Mutating a minibinder against a Paenibacillus RHS repeat protein

The target is an RHS repeat protein from Paenibacillus.

Target sequence: IRKGTFDDNWFEYEYDAWGRVTKENFIYGQNRIVYDDAANTKTTYDGANNGIRETYDVMDRLIAKEEIKPSGQAVVAARYEYDLAGNVQTAYDGNHNATKYEYDGLGRLIAVTDAEGKTTRYRYNLSGDMVEIKYADGNT

Starting binder sequence: SKKLEELLEKIEDAFEKFKNGKMSEKELVKEVNELLNDFFKEGVPVDEEQKKEIFKKIMKIIIFSGDPDKKEPFFSILESLQ

Here is the predicted structure of the unmutated complex.
């Protein structure tokens, strides 16, 4: 198996007139990317037409991901809501399970509450290093 | 082979945890790299079709990530297949 570093020489990209990537060419396949500016979506398909459609709000923040089957059927895989500072406040999975996030005044993540109501907490020192993780069941 | 099926299942399990918020992207990359290293260290023969299966599984993760800047760690994994 070849080992190497990432560089642009083994990936080829194609672009639209606005400079956005529309194709990604790899040794084992091609992805194509379709933009719908009216819906504010970007959809990426693999060579078998499995796709991920990403929907953005008017501030260009990601608000939904949908899995697109080769049949064209779309299934919601994730949704996101944001706080006033632009941080992800709530993420929903495809089964409507919500994960909630809390941030300190510097925008650093300090709590994650899962869909079962279990909260994991994080603390930072003055240098910004994470110094403590307090899991919902008390493990650190 | 059976070992390849186990590898692909473990990669998919890690990806599902990532999608459900139970695993960070950094943790996902680390776990996928460890699974691949362990698989190839055992000397299991892998033909081109099997490499394509591994590629497709990893590419599914890359496409879900969506952000070009967040894809770079996964591109290193893809290079190791080629």
């Amino acid at each position: 198996i070849r080992k190497g570093t990432f560089d642009d020489n083994w990936f080829e990209y194609e672009y639209d007139a606005w400079g956005r990537v529309t194709k990604e060419n790899f040794i084992y396949g091609q992805n194509r990317i379709v933009y719908d500016d009216a819906a504010n979506t970007k959809t990426t398909y693999d060579g078998a037409n499995n796709g991920i459609r990403e929907t953005y709000d008017v501030m260009d923040r990601l608000i939904a991901k949908e899995e697109i089957k080769p049949s064209g059927q779309a299934v919601v895989a994730a949704r996101y809501e944001y706080d006033l500072a632009g941080n992800v406040q709530t993420a929903y999975d495809g089964n409507h399970n919500a994960t909630k996030y809390e941030y300190d005044g510097l925008g650093r993540l300090i709590a994650v509450t899962d869909a079962e109501g279990k909260t994991t907490r994080y603390r930072y020192n003055l240098s910004g290093d994470m110094v403590e993780i307090k899991y919902a069941d008390g493990n650190t | 082979s059976k070992k390849l099926e186990e590898l692909l299942e473990k990669i998919e399990d890690a990806f599902e945890k990532f999608k459900n918020g139970k695993m960070s992207e950094k943790e996902l990359v680390k776990e996928v790299n460890e699974l691949l290293n362990d698989f190839f260290k055992e000397g299991v023969p892998v033909d081109e079709e099997q490499k394509k299966e591994i590629f497709k599984k990893i590419m599914k993760i890359i496409i879900f990530s969506g952000d070009p800047d967040k894809k770079e760690p996964f591109f290193s994994i893809l290079e190791s297949l080629q």

All structures and binding outcomes here are computed predictions, not laboratory measurements.

Step 1 introduces M59->Y + E72->I into the binder. Once this pair is in the sequence, predicted affinity is lower. M59, in helix 3, originally rests against target F26 and N31, while E72, in helix 4, has no stable partner. The variant cannot be placed reliably on the target. A rigid tyrosine may fit poorly where flexible methionine lay, but either mutation could be responsible. The starting design remains the current lead.

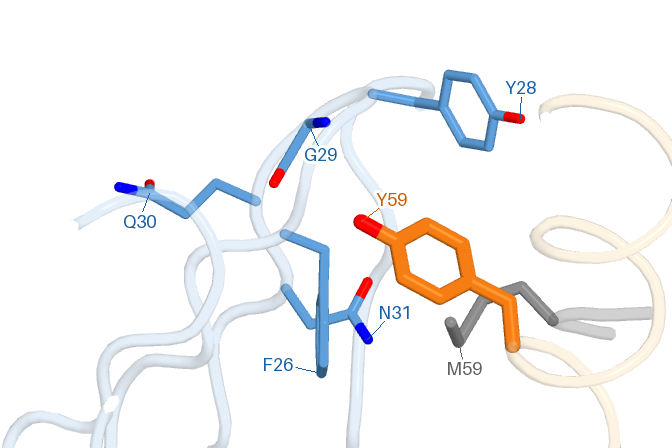
M59->Y near target F26, Y28 and N31, with the old side chain in gray, the new one in orange and target residues in blue. Dashes in these pictures mark polar contacts in a single prediction; the text follows the consensus of the predictions, so the two can differ.

Step 2 makes G21->F in a binder loop. The variant's predicted affinity for the target increases greatly. Glycine has no side chain to offer and makes no lasting contact, whereas phenylalanine lies against target A78, Y80, A91 and D93. The small alanines plausibly leave room for a ring to settle on these strands beside Y80, burying nonpolar surface. This variant becomes the current lead.

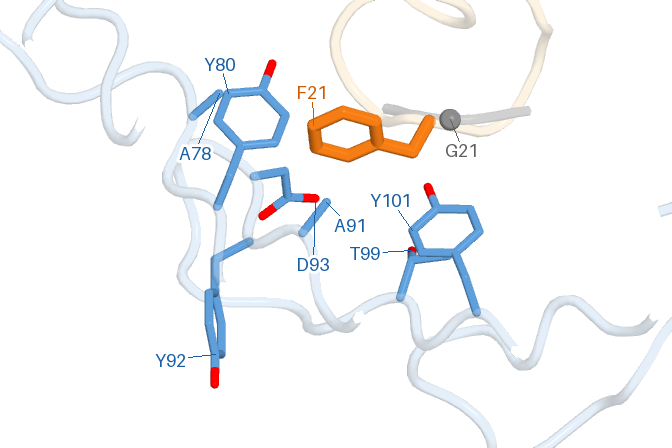
G21->F with target A78, Y80, A91, Y92 and D93.

Step 3 tries I63->L + G66->A. The predicted affinity conferred by the pair trails that of the current lead. In helix 3, I63 meets target N31, T44, D46 and I52. Leucine gives up N31 and adds Y45 and N50, and binder M59 also loses target N31. Loop position 66 only grazes target K42 and E54 in either form. Leucine's different branching may shift the packing, or alanine may restrict the loop. Neither is kept.

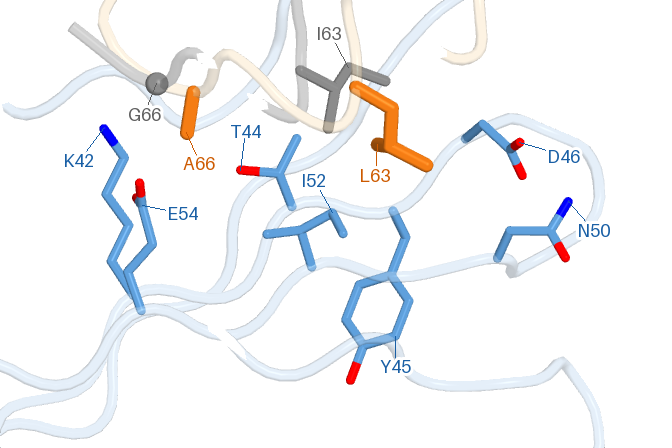
I63->L + G66->A with target K42, T44, D46, I52 and E54.

In step 4, the F64->Y + S76->N change seems to do nothing to predicted binding. Either ring at position 64, in helix 3, contacts target I52, K65 and A77. The hydrogen bond to K65 also persists, as suits a bond made through the backbone. Position 76, in helix 4, has no regular partner before or after, and the current lead stands.

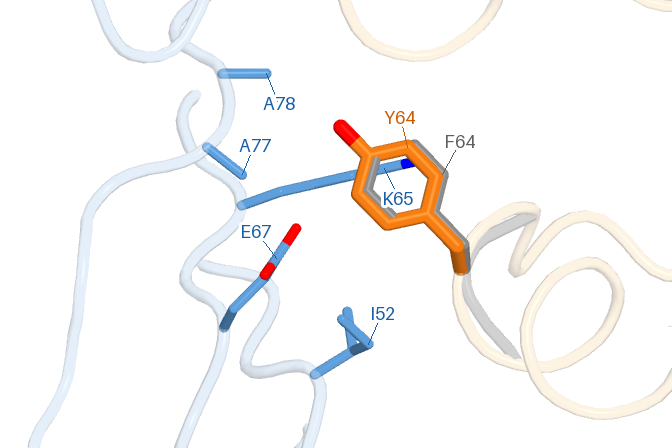
F64->Y with target I52, K65 and A77.

Step 5 brings G66->K + F75->I. For this pair, modelled binding to the target is far lower. In helix 4, F75 leans on target F26, while isoleucine meets target F11 instead. Lysine at 66 loses glycine's faint contact with target K42 and E54. The cost could come from breaking the aromatic pairing, or from putting a long, positive side chain in a loop that passes near K42. Both mutations are discarded.

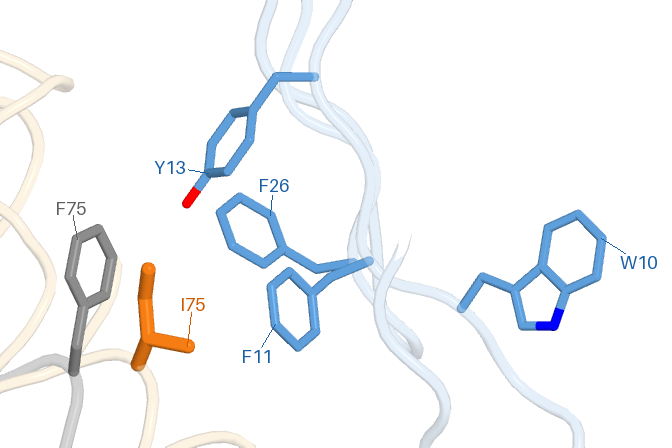
F75->I with target W10, F11, Y13 and F26.

Step 6 tests N20->Q + E48->S. What this variant does to predicted binding, relative to the current lead, is reduce it sharply. N20, in helix 1, only brushes target D93, and E48, in helix 3, hydrogen-bonds to target Y28. Serine may be too short to preserve that bond, but the variant yields no trustworthy bound structure, and the effects cannot be separated. The pair is dropped.

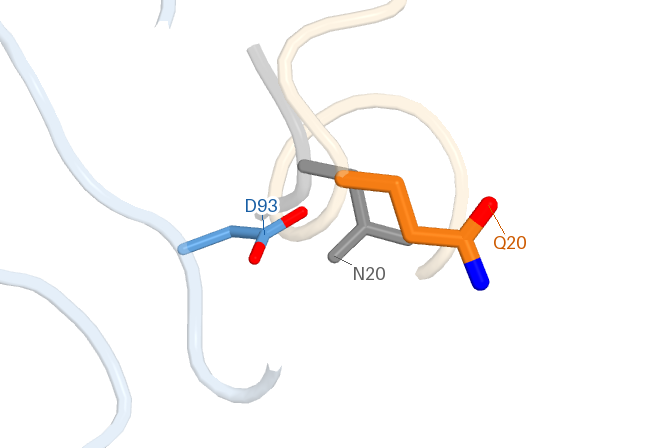
N20->Q near target D93, with the variant laid onto the earlier design's pose.

Step 7 makes E48->H alone. Once it is in the sequence, affinity is expected to be far lower. Again the binder's placement is uncertain, and this time the loss belongs to position 48. Glutamate's carboxylate is a good acceptor for a tyrosine hydroxyl such as that of target Y28. Neither histidine nor serine reproduces its charge and geometry, which could explain both results. E48 stays.

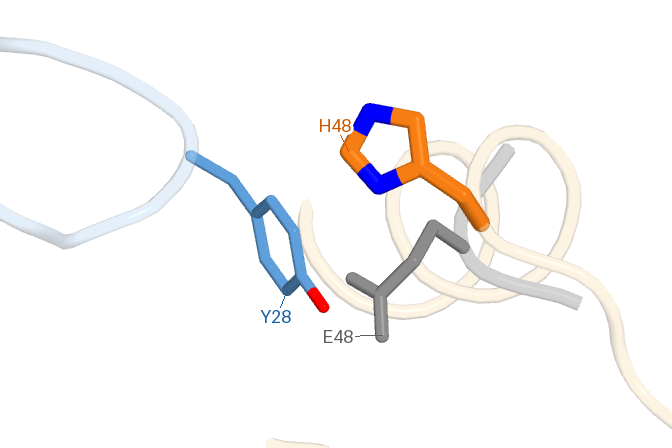
E48->H near target Y28, with the variant superimposed on the earlier design's pose.

Step 8 takes F64->Y by itself. The variant's computed affinity for the target is maintained. Tyrosine keeps the packing against target I52 and K65 and the backbone hydrogen bond, although the contact with target A77 lapses. Neither that contact nor the added hydroxyl appears to matter much, and the current lead is retained.

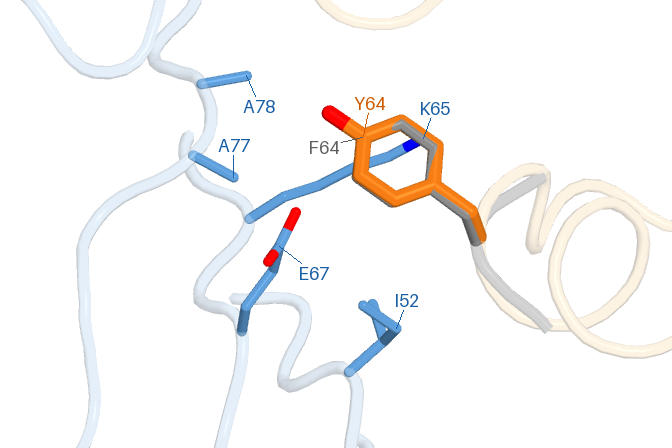
F64->Y beside target I52, K65, E67 and A77.

Step 9 places P68->L in helix 4. The predicted affinity it confers roughly equals that of the current lead. Neither residue engages the target consistently, so the larger hydrophobic side chain presumably finds no target surface to cover. Proline stays.

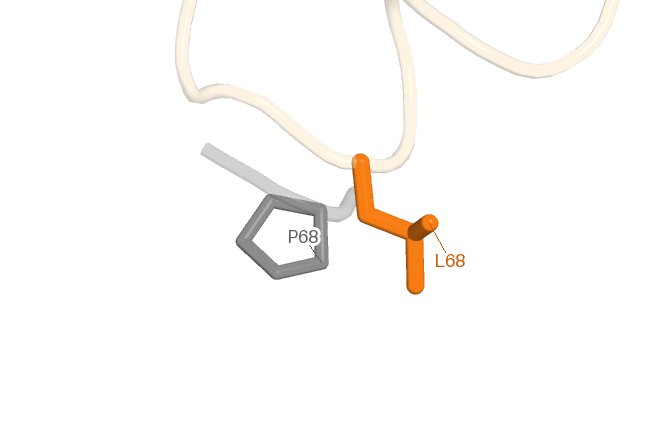
P68->L, with no target residue close enough to be drawn.

In step 10, the M59->N + F64->Y change seems to help predicted binding. Methionine's packing against target F26 and N31 gives way to a hydrogen bond between N59 and target N31. Y64 behaves as in step 8. Elsewhere, binder N20 settles against target D93, E48 adds packing against target Y28, and F55 reaches target G29, while I63 loses target D46.

Because F64->Y alone is neutral in the same background, the gain appears to depend on M59->N, although cooperation between them is possible. A compact amide can pair with the target's asparagine and may let the helix sit closer, which the bulky tyrosine of step 1 would be unlikely to allow. Both mutations join G21->F in the current lead.

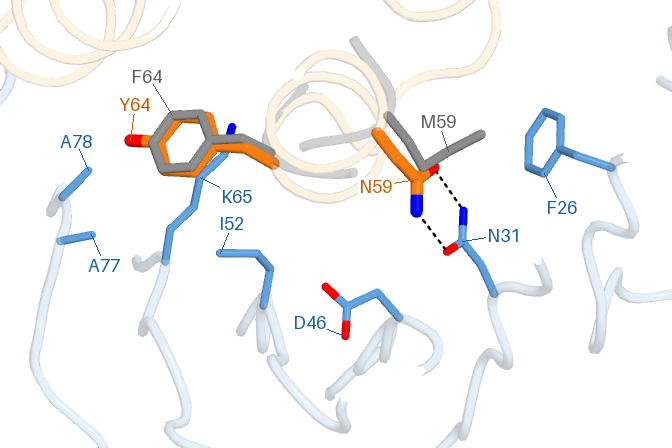
M59->N + F64->Y with target F26, N31, D46, I52 and K65.

Step 11 isolates S76->N. For this mutation, predicted binding to the target is steady. One small polar residue replaces another, and neither holds a contact with the target. It is not carried forward.

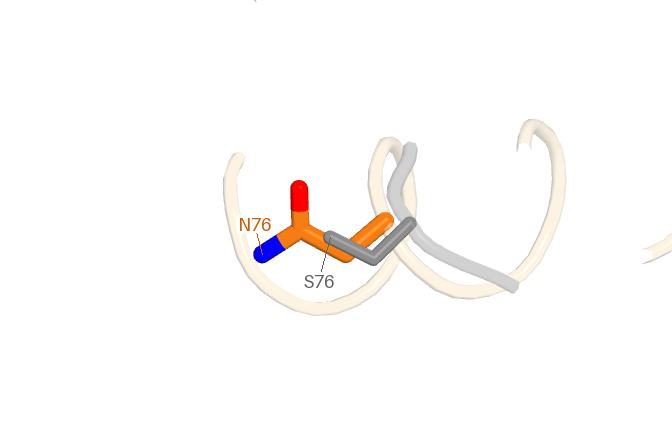
S76->N, with no target residue near enough to show.

Step 12 combines F55->Y + S76->N. What the variant does to modelled binding is essentially nothing. In helix 3, tyrosine covers target F26, Y28 and G29 just as phenylalanine does, suggesting that the shared ring is what this aromatic patch uses. Position 76 remains unengaged, and the current lead is unchanged.

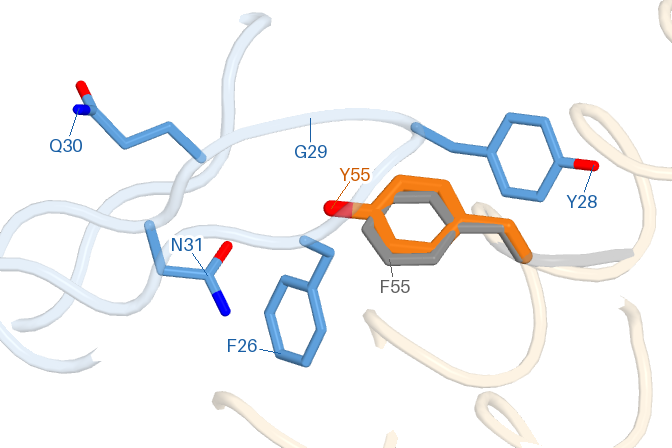
F55->Y with target F26, Y28 and G29.

Step 13 tries N20->A + S76->N. Once these are in the sequence, predicted affinity is about the same. The packing of N20 against target D93 becomes a light touch on target D93 and T99, and N76 still has no partner. Binder Q82 also loses target W10, without evident cost. Neither mutation is adopted.

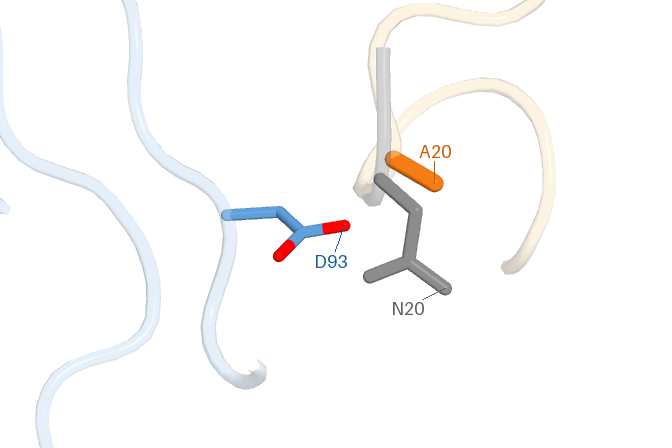
N20->A beside target D93.

Step 14 makes N20->A alone. The variant's expected affinity for the target is maintained. Alanine again only skims target D93 and T99, so asparagine's fuller contact with D93 probably contributes little. The current lead keeps N20.

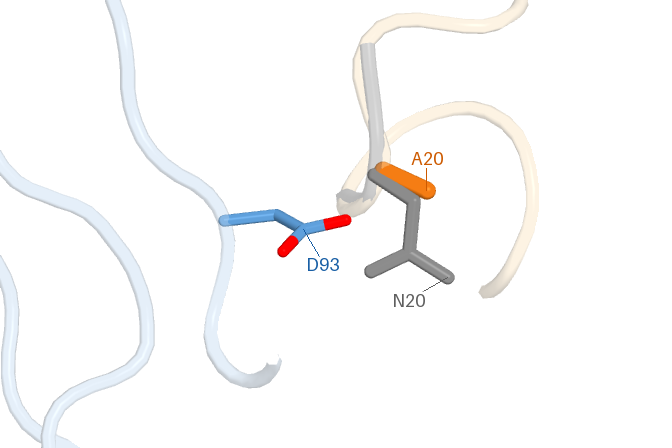
N20->A shown with target D93.

Step 15 puts P45->E in a binder loop. The computed affinity it confers is on a par with that of the current lead. Neither proline nor glutamate makes a persistent contact with the target, so the new charge apparently has nothing to pair with. The mutation is set aside.

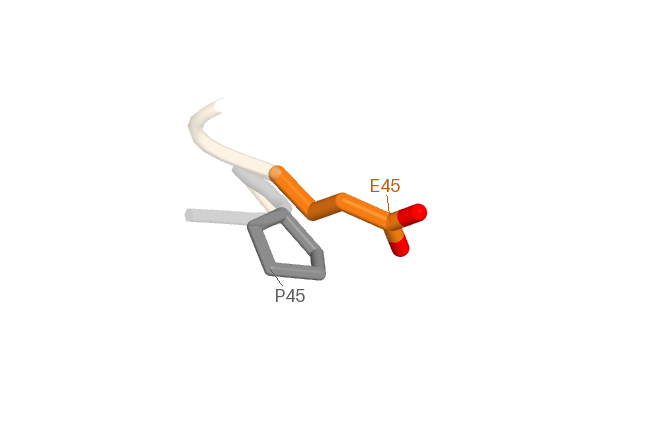
P45->E, with no target residue within drawing range.

In step 16, the Q82->L change seems to make no difference to predicted binding. At the binder's C-terminus, both side chains rest against target W10 and I27. Leucine might look better suited to these nonpolar neighbors, and the contacts do not explain why it gains nothing. Q82 stays.

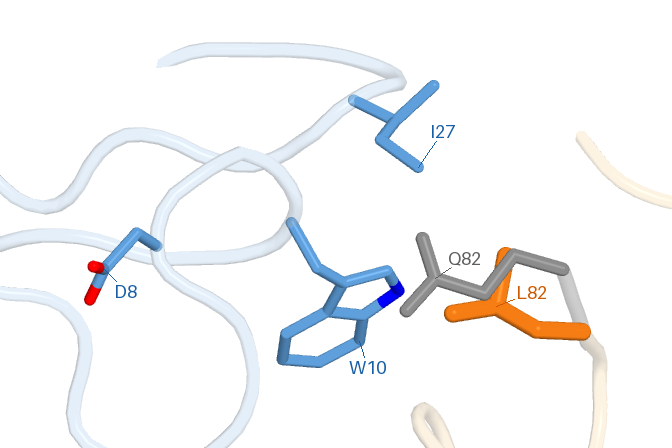
Q82->L with target D8, W10 and I27.

Step 17 joins N20->A + F55->Y. For this pair, modelled binding is steady. A20 loosens the contact with target D93 as before, and Y55 preserves the packing against target F26, Y28 and G29. Mutations tolerated separately bring no extra benefit together here, so the current lead stands.

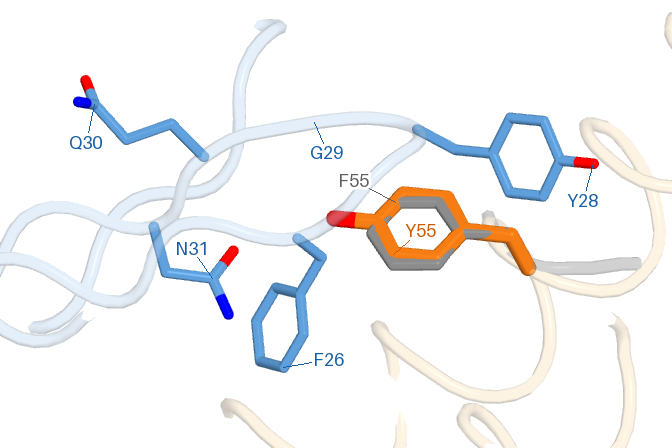
F55->Y beside target F26, Y28, G29 and N31.

Step 18 reverses a charge in helix 4 with E72->K. Its effect on predicted binding, relative to the current lead, is essentially nil. Neither side chain has a stable partner on the target, and binder Q82 again loses target W10 without apparent harm. The mutation is not kept.

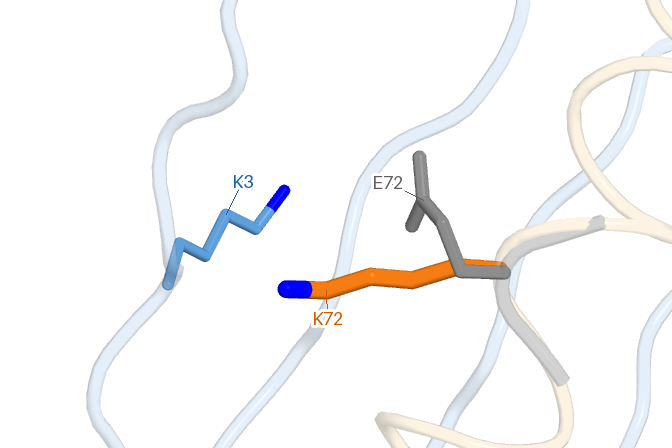
E72->K near target K3.

Step 19 tests E72->Q + F75->L. Once the pair is in the sequence, predicted affinity is essentially unchanged. Position 72 remains unengaged, while leucine retains phenylalanine's contacts with target F11 and F26. An aromatic ring is therefore apparently unnecessary at 75. The loss in step 5, on an earlier lead, may instead reflect isoleucine's failure to reach F26, or the accompanying G66->K. The current lead is retained.

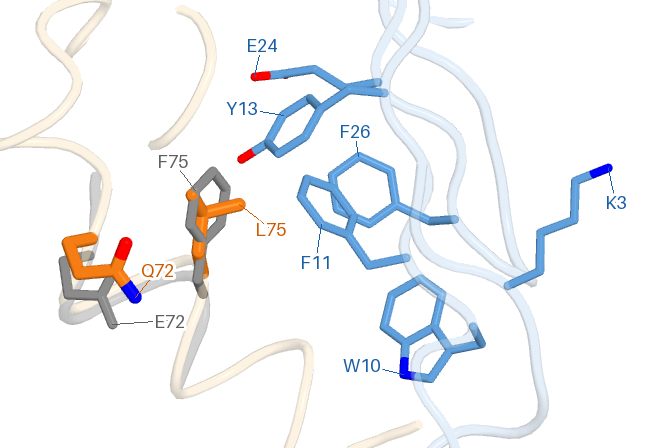
E72->Q + F75->L with target K3, W10, F11, E24 and F26.

The best design overall is that of step 10, carrying G21->F + M59->N + F64->Y. It is predicted to bind far better than the starting design, and its interface is modelled with confidence.

Final binder sequence: SKKLEELLEKIEDAFEKFKNFKMSEKELVKEVNELLNDFFKEGVPVDEEQKKEIFKKINKIIIYSGDPDKKEPFFSILESLQ

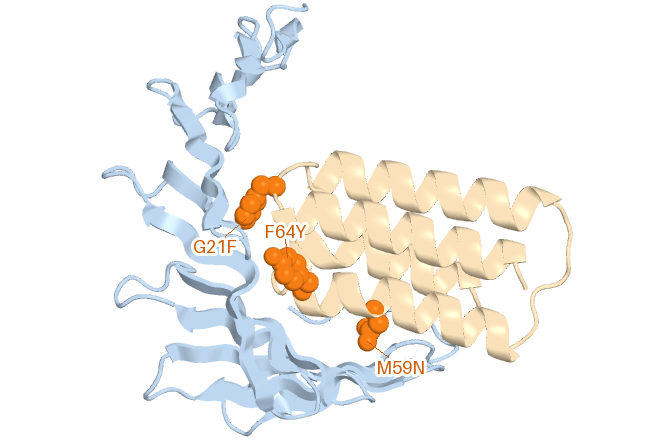
The whole final complex, with the target in pale blue, the binder in pale orange and side chains that differ from the start as orange spheres.

Against this target, the predictions favor broad nonpolar packing across the strands, supported by well-placed polar groups. The largest gain comes from phenylalanine at binder position 21, which in the final complex covers target A78, Y80, A91, Y92, D93 and T99. In helix 3, they favor glutamate at 48 and a compact asparagine at 59, hydrogen-bonded to target Y28 and N31 respectively. Either phenylalanine or tyrosine serves at 55, against target F26 and Y28, and at 64, against target I52 and K65. Position 75 accepts phenylalanine or leucine, both of which reach target F11 and F26. The final model also has salt bridges from binder K19 to target E67 and from binder K71 to target E24, although no step tests them.

The clearest thing to avoid is replacing binder E48. Keeping binder I63 and G66 is also prudent, as is avoiding tyrosine at 59 and isoleucine at 75, though these warnings all rest on paired mutations. The substitutions tried at binder positions 45, 68, 72, 76 and 82, like alanine at 20, offer no predicted gain.